# Two helices around a methionine: a minibinder for a Verrucomicrobiota protein

A methionine lies at the centre of this site, with side chains from both helices of a 70-residue minibinder gathered around it. It belongs to the target, a Verruc_Plancto-restricted protein from a Verrucomicrobiota bacterium. All structures and binding effects described here are computed, and none has been measured.

Target sequence: MPDEKFTTAVENIIARDQRYHPDSYDFVQSALIYTQEKIKQTRGKIGHVSGQELLEGIKEYALNEFASMATMVFAEWGITRCEDFAEIVFNMVEEGMLSKTDQDSKEDFRKGFDFYEAFTKPFLPPSKR

Starting binder: MKEELKEKFRRELIQIFKKVSREFHRSYKKLSKDLDEDSKKRLSNIYSRFNEFMLEAPKELIKEIKELEQ

In silico complex, binder last:
Amino acid sequence: MPDEKFTTAVENIIARDQRYHPDSYDFVQSALIYTQEKIKQTRGKIGHVSGQELLEGIKEYALNEFASMATMVFAEWGITRCEDFAEIVFNMVEEGMLSKTDQDSKEDFRKGFDFYEAFTKPFLPPSKR
Amino acid sequence: MKEELKEKFRRELIQIFKKVSREFHRSYKKLSKDLDEDSKKRLSNIYSRFNEFMLEAPKELIKEIKELEQ
């Protein structure tokens, strides 16, 4: 039954915001879990994941899952900038799928990584970097 | 009609390339970690050539699909 609650929440979001493919919400949730596990291994305990920590985890997780195809997969989902991840996260917060602190804001994502630098440049030969 | 088929083919192509890229990346990481420095460099060169292909070929094929007329 957990999958049913997640699916319903995503359907509610899509009904009011059609910018992002439904799979993007599954991806962000998986990336958050990945990020929480890395933080637990590093700190010995799980704490609040900041927007910057989540963006770094999203980058790492995407490279593991999509490698050189990451930009194309994200474009398929309507995601071309880190601000798009903020919109997805806050849609999930609004549906009760995620929680936030008073210090969390979409502004945390405006200064996120550049997609070319994160997902294309590492896969080019050194001479083309 | 034609547009629906183009879109379906485009999506399937992206899924195929995504899977290929992920599996080669995983194999590269696994094989690389136990190699000496010379072998790591040779494998890294092979992986780089694969990724040049993966960054360019899907884009070219999708562009060709979009440009199909009638």
């Amino acid at each position: 039954m957990p999958d049913e609650k997640f699916t319903t929440a995503v359907e509610n979001i899509i009904a009011r915001d059609q910018r992002y493919h439904p799979d993007s919400y599954d991806f962000v949730q998986s990336a958050l879990i990945y990020t929480q596990e890395k933080i637990k291994q590093t700190r010995g305990k799980i704490g609040h994941v900041s927007g910057q920590e989540l963006l770094e985890g999203i980058k790492e997780y995407a490279l593991n899952e999509f490698a050189s195809m990451a930009t194309m997969v994200f474009a398929e989902w309507g995601i071309t900038r880190c601000e798009d991840f903020a919109e997805i996260v806050f849609n999930m917060v609004e549906e009760g799928m995620l929680s936030k602190t008073d210090q969390d804001s979409k502004e945390d994502f405006r200064k996120g990584f550049d997609f070319y630098e994160a997902f294309t440049k590492p896969f080019l030969p050194p001479s083309k970097r | 009609m034609k547009e629906e088929l183009k879109e379906k083919f485009r999506r399937e192509l992206i899924q195929i390339f995504k899977k290929v890229s992920r599996e080669f990346h995983r194999s590269y990481k696994k094989l690389s970690k136990d190699l000496d420095e010379d072998s790591k460099k040779r494998l890294s060169n092979i992986y780089s050539r694969f990724n040049e292909f993966m960054l360019e070929a899907p884009k070219e094929l999708i562009k060709e699909i979009k440009e199909l007329e009638q």

The methionine is target M69, and the binder surrounds it with F17 and S21 from helix 1 and M54 and P58 from helix 2. Helix 1 also spans two target glutamates, E65 and E76, while helix 2 reaches the target's T120 to K128 segment. Each trial mutates the binder and is compared with the baseline, the best design up to that point.

## Trial 1: S21->E

S21->E is predicted to impair binding severely. The helix 1 serine rests against target M69 and hydrogen bonds to target S68 and the backbone of F66 and S68. With glutamate, the binder cannot be placed reliably, probably because a long, charged side chain has neither room nor enough water so close to the target backbone.

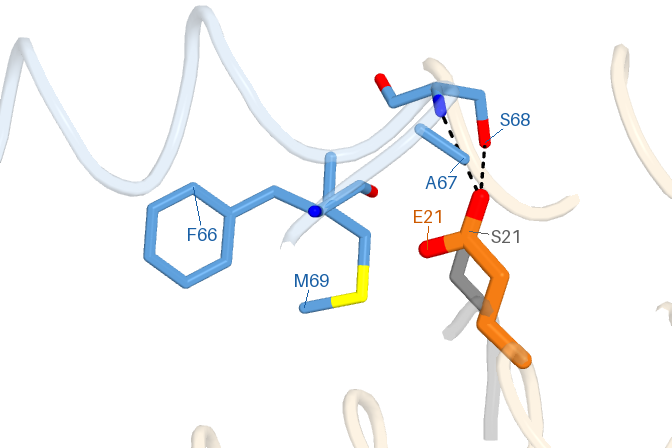
S21->E beside target F66, A67, S68 and M69, with the old side chain gray, the new one orange and target residues blue. Each close-up shows one of several predicted models, with close polar atoms joined by dashes; the text goes by what most predictions agree on, which may be fewer bonds.

## Trial 2: I14->W/R22->I

I14->W/R22->I comes out far behind in the prediction. On helix 1, I14 lies against target E76 and R22 forms a salt bridge with target E65. The variant has no dependable binding mode. Tryptophan's bulk, the missing positive charge or both could be responsible.

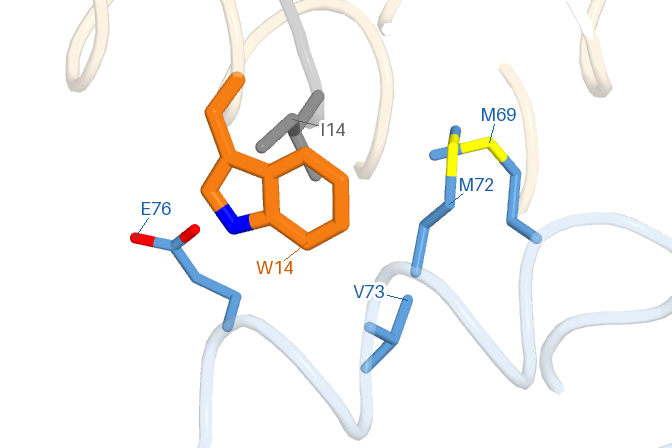
I14->W with target M69, M72, V73 and E76.

## Trial 3: L55->I

With L55->I, predicted affinity is about unchanged, and the baseline stays. The helix 2 leucine touches target S68, T120, F123 and L124, whereas isoleucine reaches only S68. Binder S48 gains contact with target P125, and binder K59 leaves target M72. Leucine's full reach seems dispensable when a similarly hydrophobic residue takes its place.

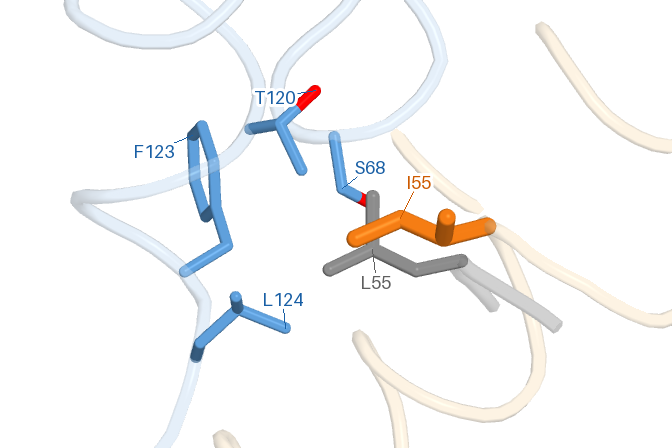
L55->I with target S68, T120, F123 and L124.

## Trial 4: S21->Q/N51->L

S21->Q/N51->L is expected to reduce affinity sharply. The original residues hydrogen bond to target S68 from different helices, and the variant yields no trustworthy complex. Glutamine may crowd the target loop, and leucine's side chain cannot hydrogen bond, but their effects are not separated here.

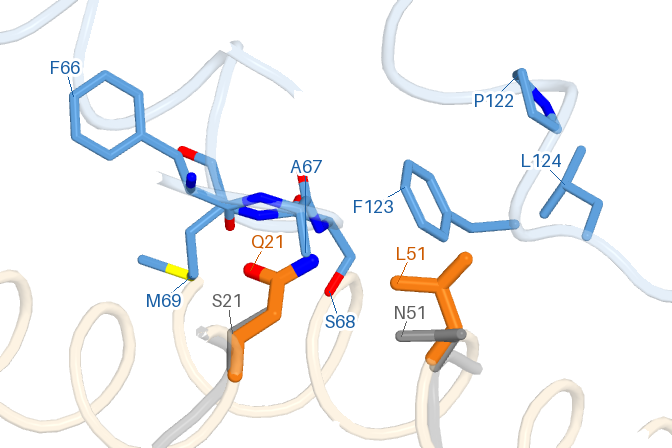
S21->Q/N51->L laid onto the earlier design's pose, near target F66 to M69 and P122 to L124.

## Trial 5: S48->Y/L55->T

Predicted affinity decreases with S48->Y/L55->T. On helix 2, S48 only grazes target F123, L124 and P125. Tyrosine packs against these and P126, and hydrogen bonds to target R129. Threonine, however, keeps only target S68, while binder E52 and I62 lose their packing on target P125 and M72, respectively. Since isoleucine is tolerated with the same short reach, threonine's polarity is one suspect, though the tyrosine may also carry a cost.

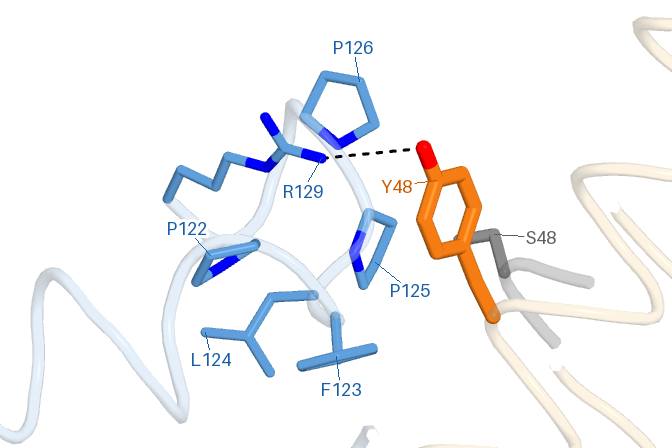
S48->Y with target P122 to P126 and R129.

## Trial 6: R22->Q/L55->Q

R22->Q/L55->Q falls far behind in the prediction. One glutamine removes the charge that pairs with target E65, and the other puts an amide where leucine meets target F123 and L124. Either could be costly, but the modelled complex is too uncertain to say.

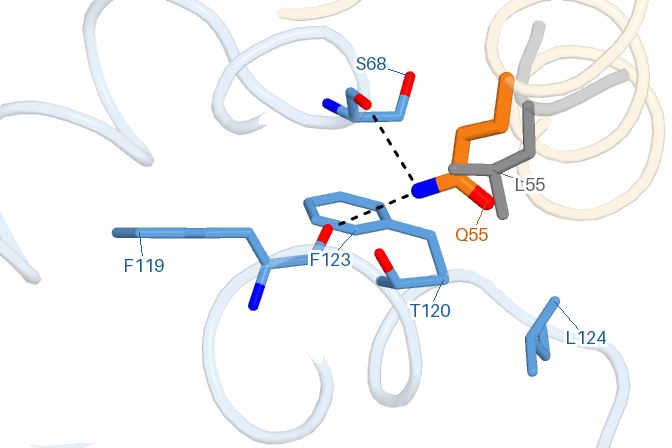
L55->Q with target S68, F119, T120, F123 and L124.

## Trial 7: S48->I

S48->I leaves predicted binding much as it was and is not kept. Isoleucine makes proper contact with target P125, which serine only skims, while binder S21 loses its hydrogen bond to the backbone of target S68. Extra packing at this edge appears to offer little net benefit.

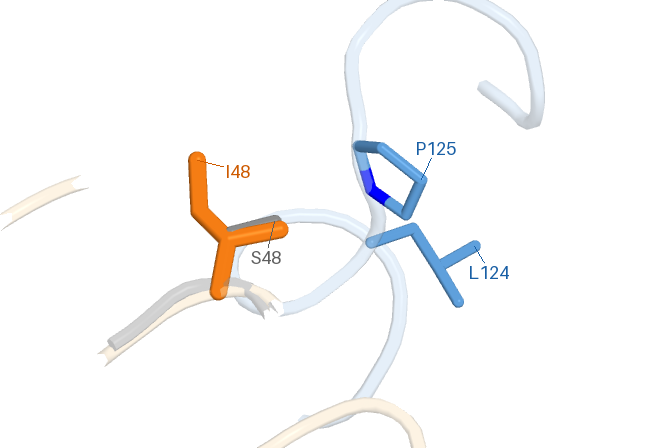
S48->I with target L124 and P125.

## Trial 8: L55->G

L55->G is predicted to impair binding greatly. Glycine removes the whole side chain that meets target S68, T120, F123 and L124, and no reliable docking remains. The lost hydrophobic surface probably matters, and glycine's flexibility may also loosen helix 2.

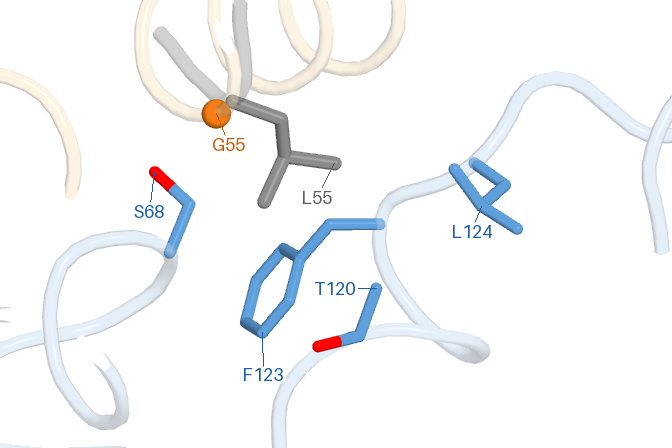
L55->G with target S68, T120, F123 and L124.

## Trial 9: K18->A

K18->A is predicted to improve binding and enters the baseline. The helix 1 lysine lies across target F66 and V73, whereas alanine touches target M69. Nearby, binder R10 now packs against target E76, binder R11 forms a salt bridge with that glutamate, and binder I14 reaches target V73. In exchange, binder S21 loses its bond to the target F66 backbone, and binder L55 loses target F123 and L124. Removing a long, charged residue from a hydrophobic patch plausibly lets helix 1 seat better.

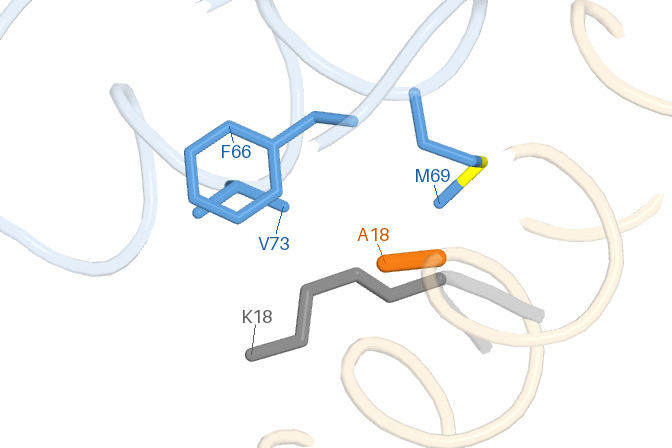
K18->A with target F66, M69 and V73.

## Trial 10: I14->V/S21->A

I14->V/S21->A comes out ahead in the prediction, and both mutations are carried forward. Valine retains target V73 and E76 and adds M72. Alanine stays against target M69 but gives up serine's hydrogen bonds to target S68. Smaller side chains may fit more snugly, and alanine favors a helix, although neither mutation can be credited alone.

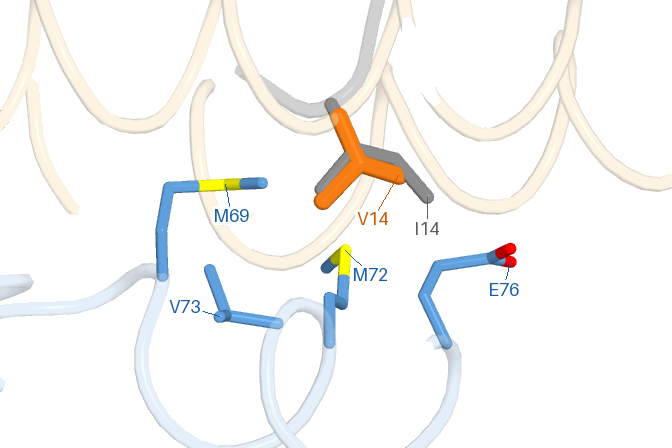
I14->V with target M69, M72, V73 and E76.

## Trial 11: K59->M

K59->M makes no appreciable difference to predicted affinity, so lysine stays. This helix 2 lysine leans on target M72, while methionine merely brushes it. The more hydrophobic residue gains no packing, and the contact seems to contribute little.

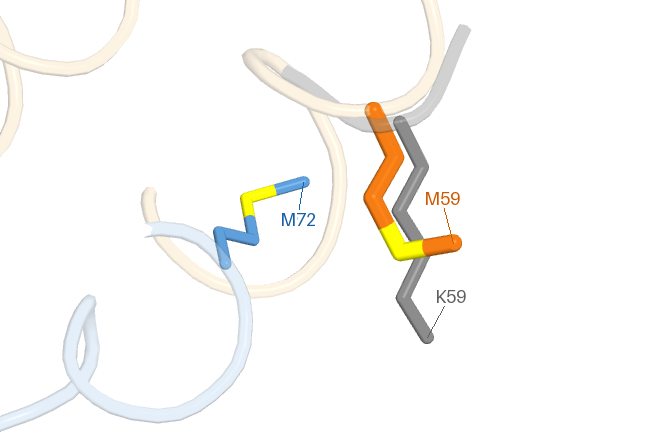
K59->M next to target M72.

## Trial 12: R22->K

R22->K comes out about level in the prediction and is not adopted. Lysine reproduces both arginine's packing and its salt bridge with target E65, suggesting that either long, positive side chain can serve.

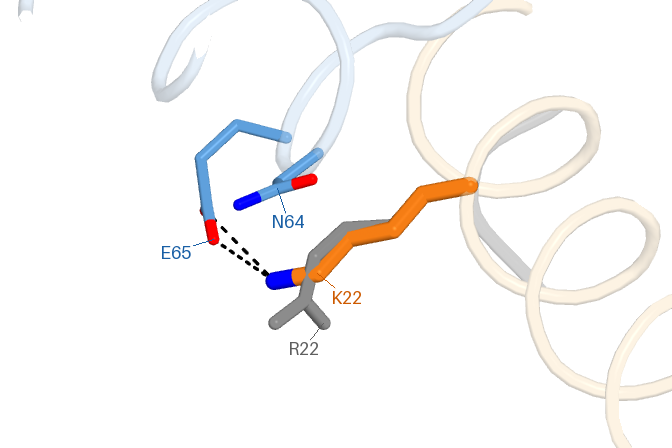
R22->K with target N64 and E65.

## Trial 13: A21->I

Predicted affinity decreases steeply with A21->I. Alanine sits against target M69, and the isoleucine variant finds no convincing placement. Isoleucine is uncharged, so this result and the earlier glutamate together point to size as the main limit at binder position 21.

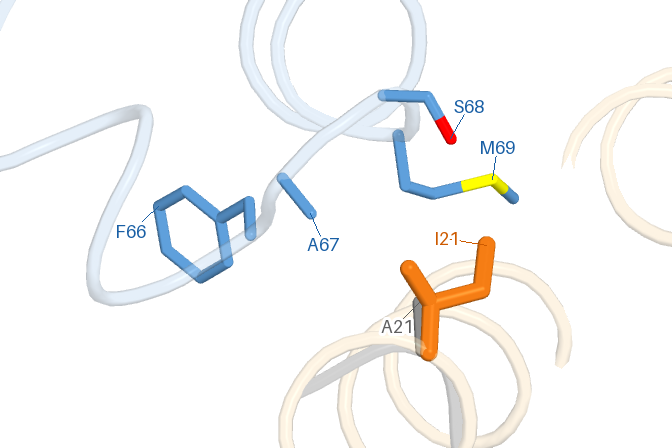
A21->I with target F66, A67, S68 and M69.

## Trial 14: H25->Q

H25->Q is expected to enhance affinity and joins the baseline. At this helix 1 position, glutamine preserves histidine's contact with target A67 and adds a hydrogen bond to the backbone of target L63, while binder A21 eases away from target M69. The flexible amide probably reaches a backbone partner that the rigid ring cannot.

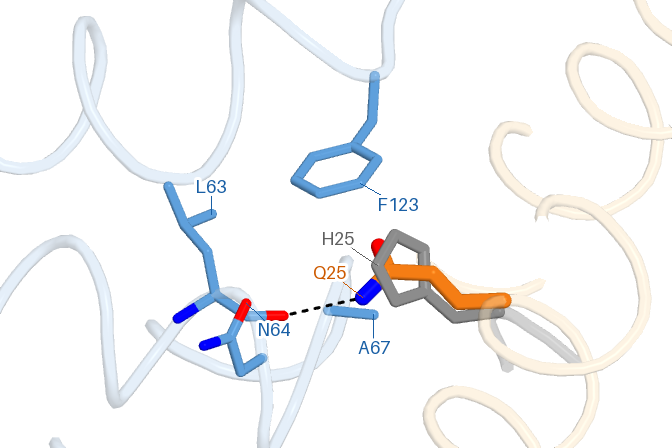
H25->Q with target L63, N64, A67 and F123.

## Trial 15: A18->S

With A18->S, predicted binding holds about steady, and alanine is retained. Serine also touches target M69. Binder A21 regains that methionine, while binder V14 loses target M72. Being small seems to matter more at position 18 than being strictly nonpolar.

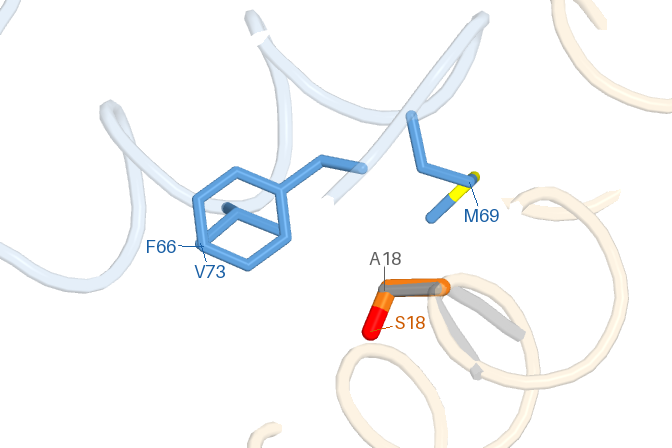
A18->S with target F66, M69 and V73.

## Trial 16: R22->K

R22->K, now alongside binder Q25, again leaves predicted affinity essentially unchanged. The packing and salt bridge with target E65 persist, so the glutamine one turn away does not appear to alter what this position needs. The baseline keeps arginine.

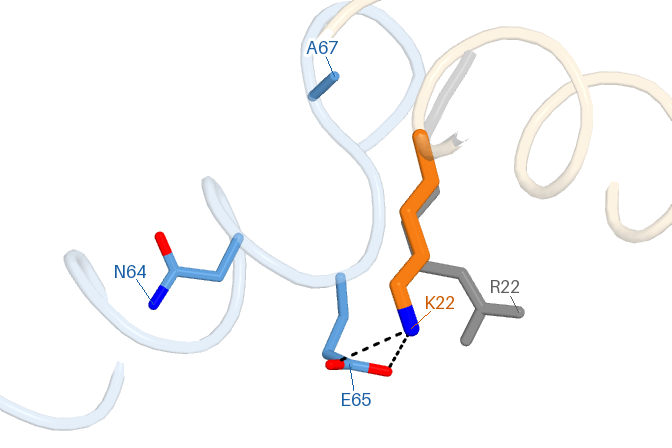
R22->K with target N64, E65 and A67.

## Trial 17: A21->I/N51->I

A21->I/N51->I is expected to reduce affinity substantially. Binder A21 lightly touches target F66 to M69, and binder N51 hydrogen bonds to target S68 and packs against S68 and F123. The variant has no credible bound arrangement. A21->I alone has a similar effect on the previous baseline, so this says little about isoleucine at 51.

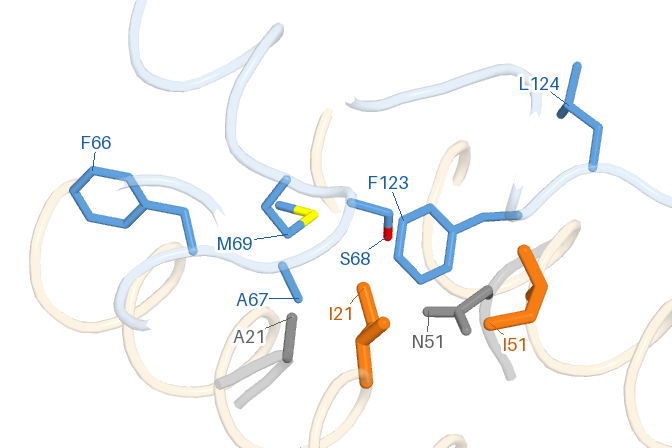
A21->I/N51->I with target F66 to M69, F123 and L124.

## Trial 18: N51->W

N51->W lands far behind in the prediction. Tryptophan keeps target S68 and F123 and adds F66 and A67, with a backbone hydrogen bond to S68 replacing asparagine's bond. Helix 1 contacts change too: binder A21, R22 and Q25 gain target M69, F66 and the N64 backbone, respectively, while binder R11, V14 and A18 lose target H21, V73 and M69. These exchanges do not readily explain so large a drop, though the ring may be tilting the binder out of its preferred seat.

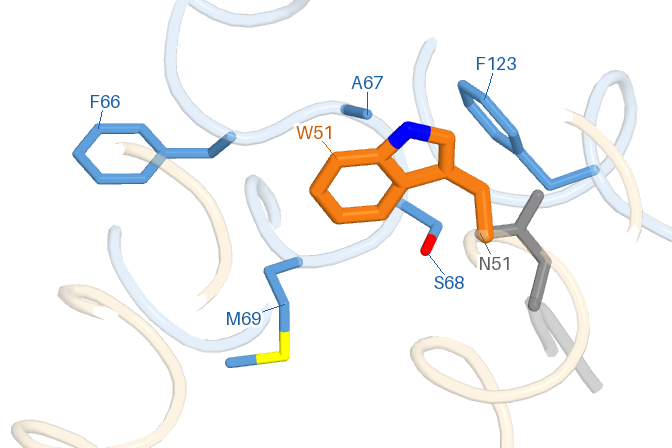
N51->W with target F66 to M69 and F123.

## Trial 19: A18->F/L55->H

A18->F/L55->H is predicted to impair binding heavily. In the baseline, binder A18 meets target M69, and binder L55 meets target S68, T120 and F123. The variant cannot be positioned with confidence. Phenylalanine may overfill its space and histidine may be too polar for leucine's patch, but the pair leaves the cause unresolved.

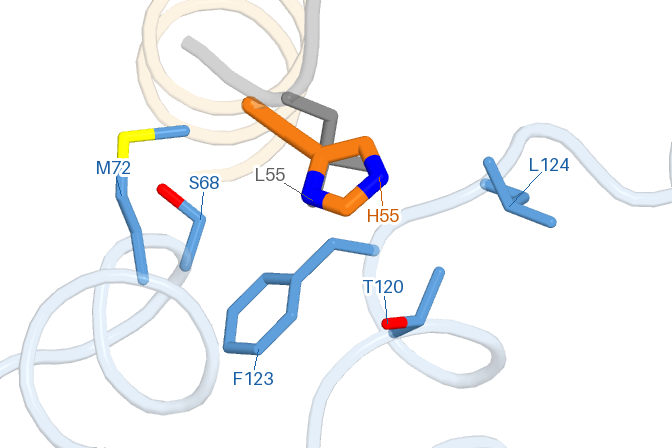
L55->H with target S68, M72, T120, F123 and L124.

## The resulting design

The best design is the baseline from trial 14, carrying I14->V/K18->A/S21->A/H25->Q, all on helix 1. It comes out far ahead of the start in the prediction, with a confidently modelled interface.

Final binder: MKEELKEKFRRELVQIFAKVAREFQRSYKKLSKDLDEDSKKRLSNIYSRFNEFMLEAPKELIKEIKELEQ

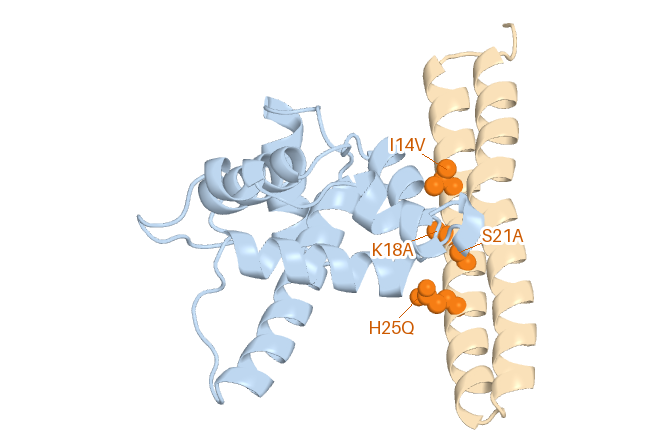
The whole final complex, with the target pale blue, the binder pale orange and the side chains that differ from the start as orange spheres.

## What this target wants

The predictions favor a close hydrophobic fit around target M69 and M72, supplied by binder V14, F17, A18, M54 and P58. Of these, F17, M54 and P58 are never mutated, so their role rests on modelled contacts alone. Helix 1 does best with compact residues facing the target: alanine or serine at 18, and valine at 14 together with alanine at 21.

Around that core, the favored design has arginines at binder 10 and 11 facing target E76, and arginine at 26 and at 22, where lysine also serves, facing target E65. Glutamine at binder 25 reaches the target backbone. On helix 2, N51 hydrogen bonds to target S68, E52 pairs with target K128, and position 55 suits leucine or isoleucine.

The predictions argue most directly against larger residues at binder 21, tryptophan at 51 and glycine at 55. Polar residues at 55, aromatics at 14 or 18 and loss of the charge at 22 also look unfavorable, though each appears only in a double mutation. Added contacts alone are a poor guide here, and the predictions lean toward side chains that leave helix 1 room to settle against the target.